The starting design is an 83-residue minibinder that lays two helices against a bacterial enamine/imine deaminase.

Target sequence: MKKVISTDLAPKAIGPYSQGIMVGDLIFLSGQIPVDPATGEIVTGDDPIVTQTHQSMNNVKNILESQGLSFNNVIKSTVFITDMNDFPKVNEAYAQYFQGTYPARSCVQVGKLPKGALVEVEVVAHK

Starting binder: GKKERKSLREFARRSRKAEKNLRKRLRRAGKDPRYIRQLGRAFASNALLQAAAYKSPRVRRAAKRLVRKFARLVRRALRRASR

On binder helix 1, Arg13, Arg14 and Lys17 form salt bridges with target Glu41, while Asn21 and Arg25 hydrogen-bond to the target's loop backbone. Helix 2 runs from target Asp8 and Leu9, past Asp36 and Gln55, to Asp46 and Thr51. All structures and outcomes here come from computer prediction, with nothing measured in a laboratory. Each variant is compared with the template, the best design so far.

## Variant 1

Problem: Binder Ser7 and Ala44 make no steady target contact. What does S7R/A44G do?

Solution: Predicted binding is stronger, and both substitutions enter the template. Arg7 forms a salt bridge with target Asp46, while Gly44 has no steady partner. The charge pair may explain the gain, but neither substitution is tested alone.

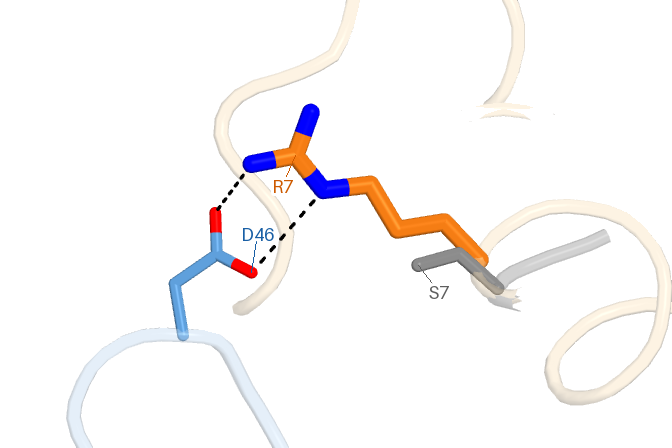
S7R beside target Asp46, with the old side chain gray, the new one orange and the target blue. Each close-up shows one of several predicted models, with close polar atoms joined by dashes; the text follows the consensus of the predictions, so the two can differ.

## Variant 2

Problem: Binder Arg14 touches target Thr39, pairs with Glu41 and hydrogen-bonds to the Ile42 backbone. How does R14Y fare?

Solution: Predicted affinity is about the same, so the template stays. Tyr14 still touches target Thr39 and hydrogen-bonds to Asp36, perhaps offsetting the lost bonds.

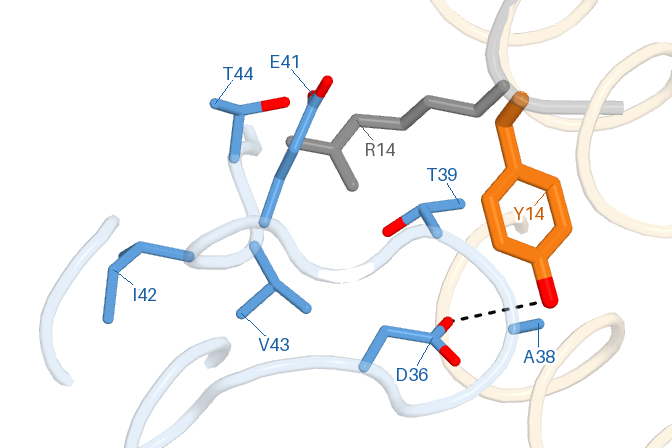
R14Y near target Asp36, Thr39, Glu41 and Ile42.

## Variant 3

Problem: Binder Arg14 pairs with target Glu41, and binder Leu39 rests against target Leu9. What follows from R14L/L39D?

Solution: The modelled interface deteriorates sharply, and the binder cannot be placed reliably. Removing a salt bridge and putting a carboxylate beside a hydrophobic residue could both contribute.

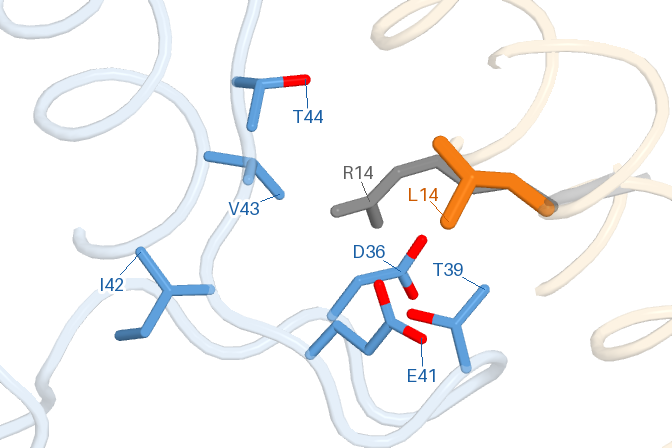
R14L near target Thr39, Glu41 and Ile42.

## Variant 4

Problem: Binder Lys17 pairs with target Glu41, lies against Thr39 and hydrogen-bonds to its backbone. What does K17S change?

Solution: Predicted binding is weaker. Ser17 keeps only the packing against target Thr39, probably because a short, neutral side chain lacks lysine's reach and charge.

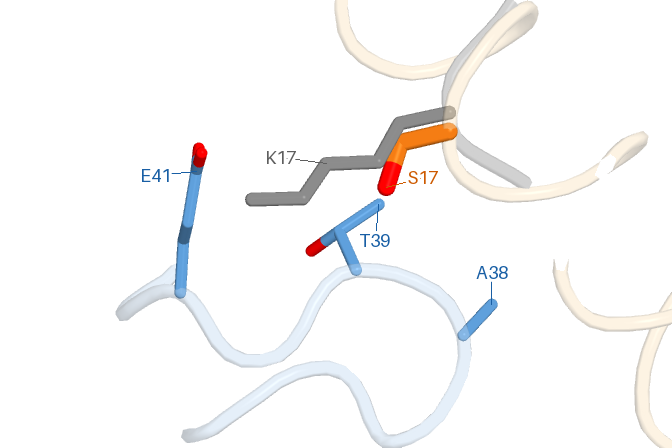
K17S beside target Ala38, Thr39 and Glu41.

## Variant 5

Problem: Binder Leu49 lies across His54, Gln55 and Asn58 on a target helix. How does L49Q compare?

Solution: Predicted affinity decreases. Of those three target residues, Gln49 touches only His54, suggesting that branched, nonpolar leucine covers this surface better despite its polar neighbors.

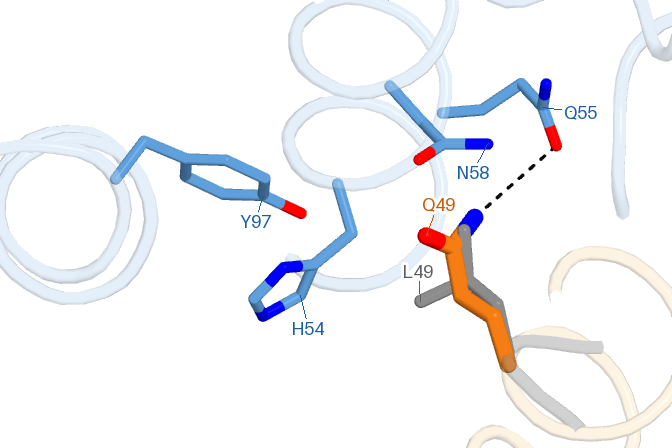
L49Q beside target His54, Gln55 and Asn58.

## Variant 6

Problem: Binder Ala53 sits against target Thr51 and shares a backbone-to-backbone hydrogen bond with Asp46. What happens with A53V?

Solution: The substitution is predicted to diminish binding greatly, leaving no dependable placement. Valine's extra methyl groups may hold the two backbones apart.

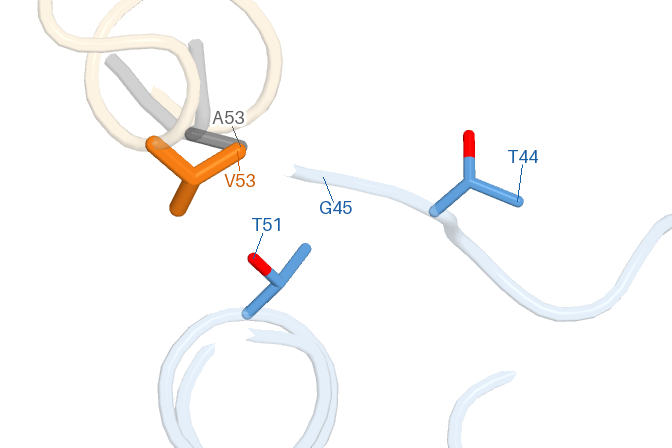
A53V near target Thr44, Gly45 and Thr51.

## Variant 7

Problem: Lys55, in a binder loop, only grazes target Asp46. What is the effect of K55R?

Solution: Predicted binding is essentially unchanged, and the template keeps lysine. Arg55 likewise just brushes target Asp46, consistent with a swap of like charges at the interface's edge.

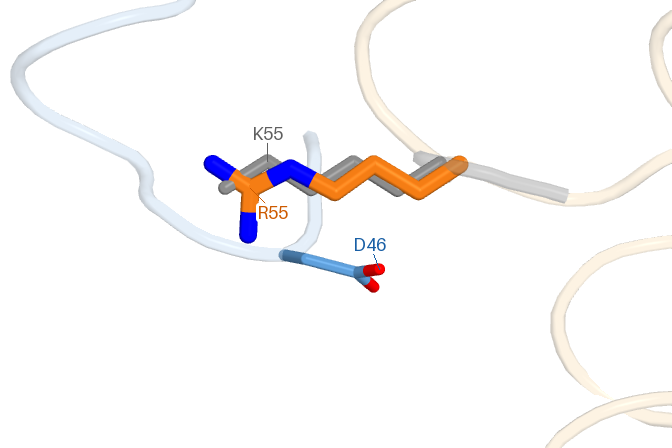
K55R beside target Asp46.

## Variant 8

Problem: Binder Ala53 contacts target Asp46 and Thr51, while binder Tyr54 hydrogen-bonds to target Thr44 and covers Gly45. What does A53K/Y54K do?

Solution: The variant is predicted to bind far more weakly, and its position is uncertain. Although target Asp46 is acidic, lysines may crowd this close approach or sacrifice the ring's packing; their effects cannot be separated.

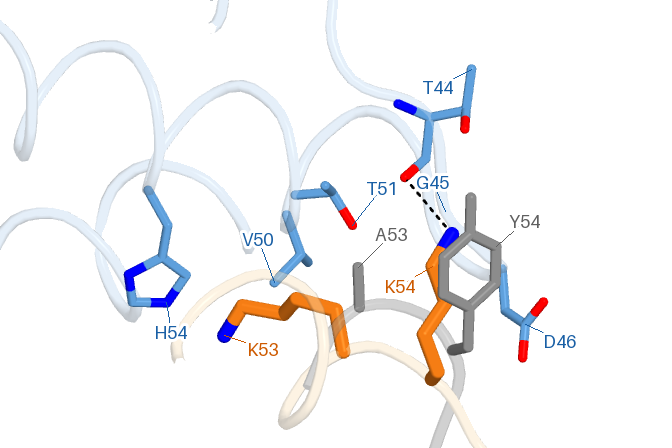
A53K/Y54K near target Thr44, Gly45, Asp46 and Thr51.

## Variant 9

Problem: Binder Asn46, in helix 2, hydrogen-bonds to target Asp36. How does N46E fare?

Solution: Predicted affinity decreases steeply, and no reliable complex emerges. Repulsion between the new carboxylate and target Asp36 is a likely cause.

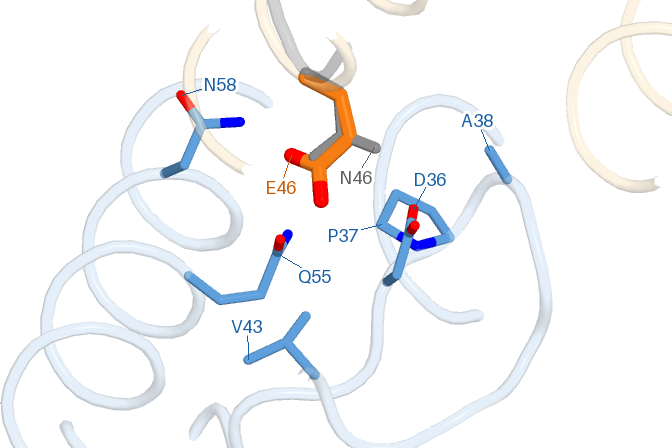
N46E laid onto the template's pose, near target Asp36, Gln55 and Asn58.

## Variant 10

Problem: With binder Asn46 hydrogen-bonded to target Asp36, what does N46Q bring?

Solution: The modelled interface improves greatly, and Gln46 joins the template. It packs against target Asp36 and hydrogen-bonds to Gln55, while binder Gln50 gains a bond to the target's Thr44 backbone. Glutamine matches glutamate in length, so the benefit seems to require a neutral amide as well as extra reach.

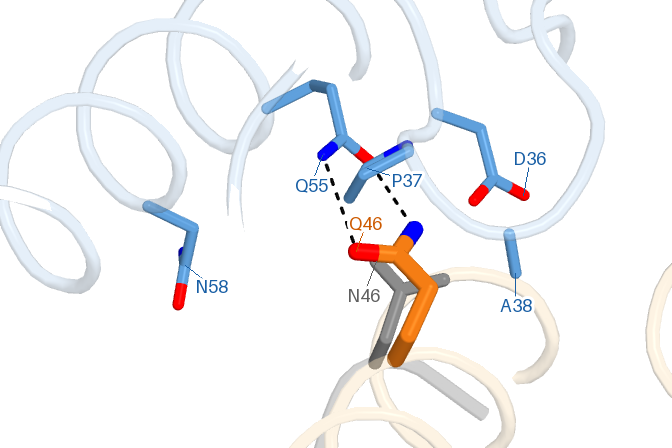
N46Q near target Asp36, Gln55 and Asn58.

## Variant 11

Problem: Binder Ala18 makes only glancing contact with target Ala38 and Thr39. What follows from A18I?

Solution: This substitution is predicted to diminish binding. Ile18 presses against target Ala38, but binder Lys17 and Gln50 lose their hydrogen bonds to the target backbone. The added bulk may shift how the binder sits.

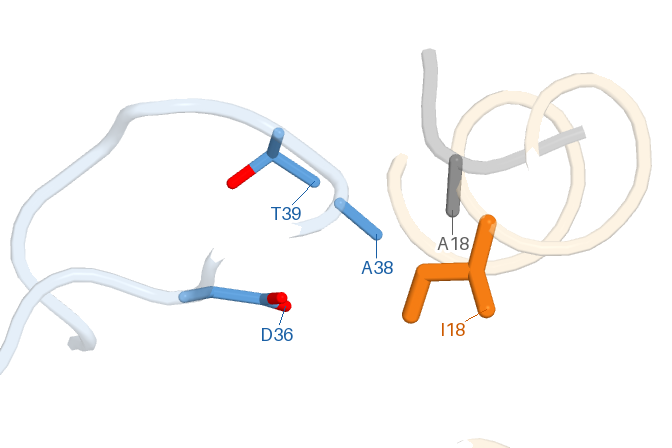
A18I beside target Asp36, Ala38 and Thr39.

## Variant 12

Problem: Binder Tyr35 hydrogen-bonds to target Asp8. How does Y35L compare?

Solution: Predicted affinity holds about level, and the template keeps tyrosine. Leu35 has no lasting target contact, so the bond probably contributes little.

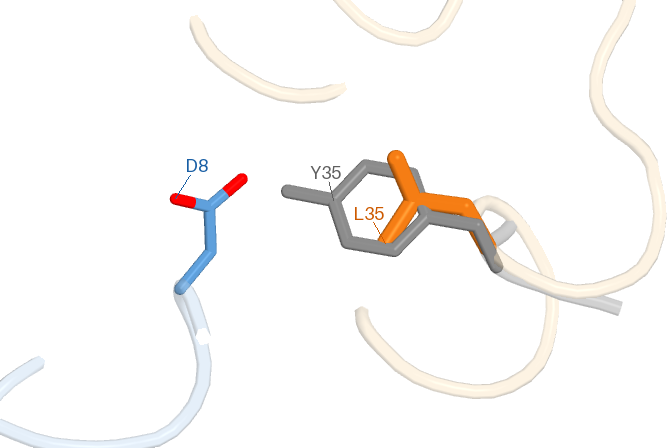
Y35L beside target Asp8.

## Variant 13

Problem: Binder Gln46 rests against target Asp36 and hydrogen-bonds to Gln55. What happens with Q46H?

Solution: Predicted binding is much weaker. His46 touches target Asp36 and Pro37 and bonds to Asn62 instead of Gln55. The rigid ring apparently cannot reproduce the flexible amide's geometry.

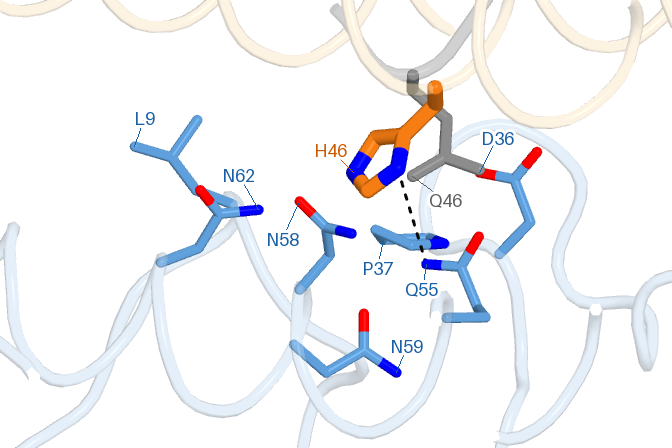
Q46H near target Asp36, Pro37, Gln55 and Asn62.

## Variant 14

Problem: Binder Ala18 lightly brushes target Ala38 and Thr39. What does A18V do?

Solution: The modelled interface is about as good as before, and alanine stays. Val18 meets target Ala38 as other contacts come and go. Unlike the larger isoleucine, it preserves the bond from binder Gln50 to target Thr44, which may explain why it is tolerated.

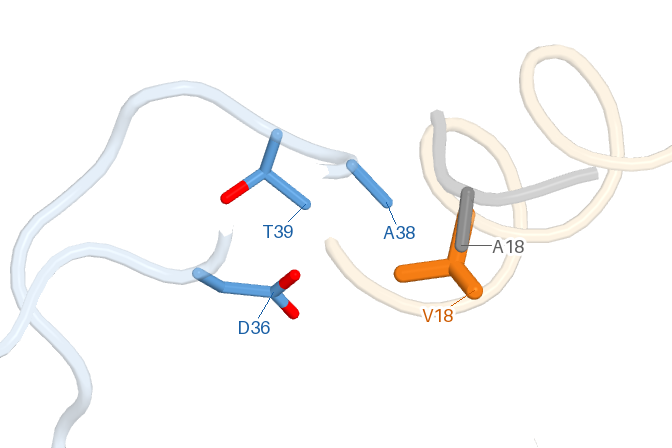
A18V beside target Asp36, Ala38 and Thr39.

## Variant 15

Problem: Binder Ala42, in helix 2, touches target Leu9. What is the effect of A42F?

Solution: The variant is predicted to bind more tightly and becomes the template. Phe42 spans target Leu9, Pro37 and Asn62, probably filling partly hydrophobic space that alanine leaves open. Binder Asn21 also gains a hydrogen bond to the target's Pro37 backbone, and binder Arg25 a salt bridge with target Asp8.

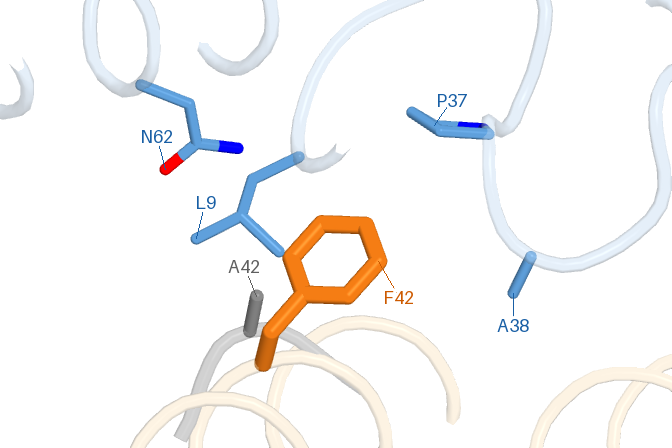
A42F near target Leu9, Pro37 and Asn62.

## Variant 16

Problem: Binder Lys17 touches target Thr39 and pairs with Glu41. Binder Arg25 pairs with target Asp8 and bonds to the Asp8 and Pro37 backbones. How does K17R/R25M fare?

Solution: Predicted binding hardly changes, and neither substitution is kept. Arg17 preserves lysine's contacts, while Met25 retains only packing against target Asp8. The contacts do not clearly explain why the lost bonds cost so little.

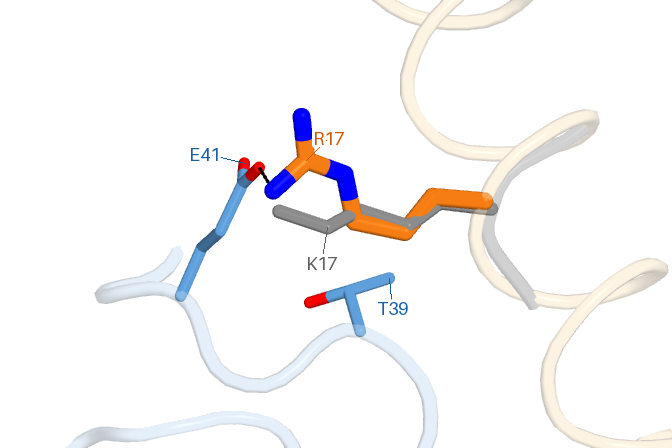
K17R beside target Thr39 and Glu41.

## What the predictions favor

The best design is variant 15, carrying S7R/A42F/A44G/N46Q. Its interface is modelled with confidence, and its predicted binding is far stronger than the starting design's.

Final binder: GKKERKRLREFARRSRKAEKNLRKRLRRAGKDPRYIRQLGRFFGSQALLQAAAYKSPRVRRAAKRLVRKFARLVRRALRRASR

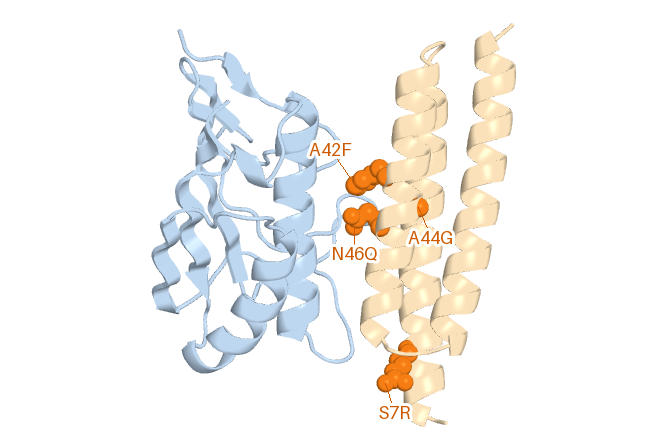
The whole final complex, with the target pale blue, the binder pale orange and side chains that differ from the start as orange spheres.

On binder helix 2, the predictions favor a close match of shape and polarity. Position 46 does best with glutamine, a neutral amide that reaches target Asp36 and Gln55. Position 42 suits an aromatic ring over target Leu9 and Pro37, and position 49 a leucine against the target helix. Position 53 favors small alanine where the backbones meet, with binder Tyr54 alongside covering target Gly45.

On binder helix 1, they favor long, positive side chains facing the acidic loops, most clearly at position 17 opposite target Glu41 and possibly at position 7 opposite target Asp46. Binder positions 14, 35 and 55 allow some change.

The predictions argue against glutamate or histidine at binder position 46, extra bulk at 53, glutamine at 49, serine at 17 and isoleucine at 18. Aspartate at 39, beside target Leu9, is also suspect, though it is tested only in combination.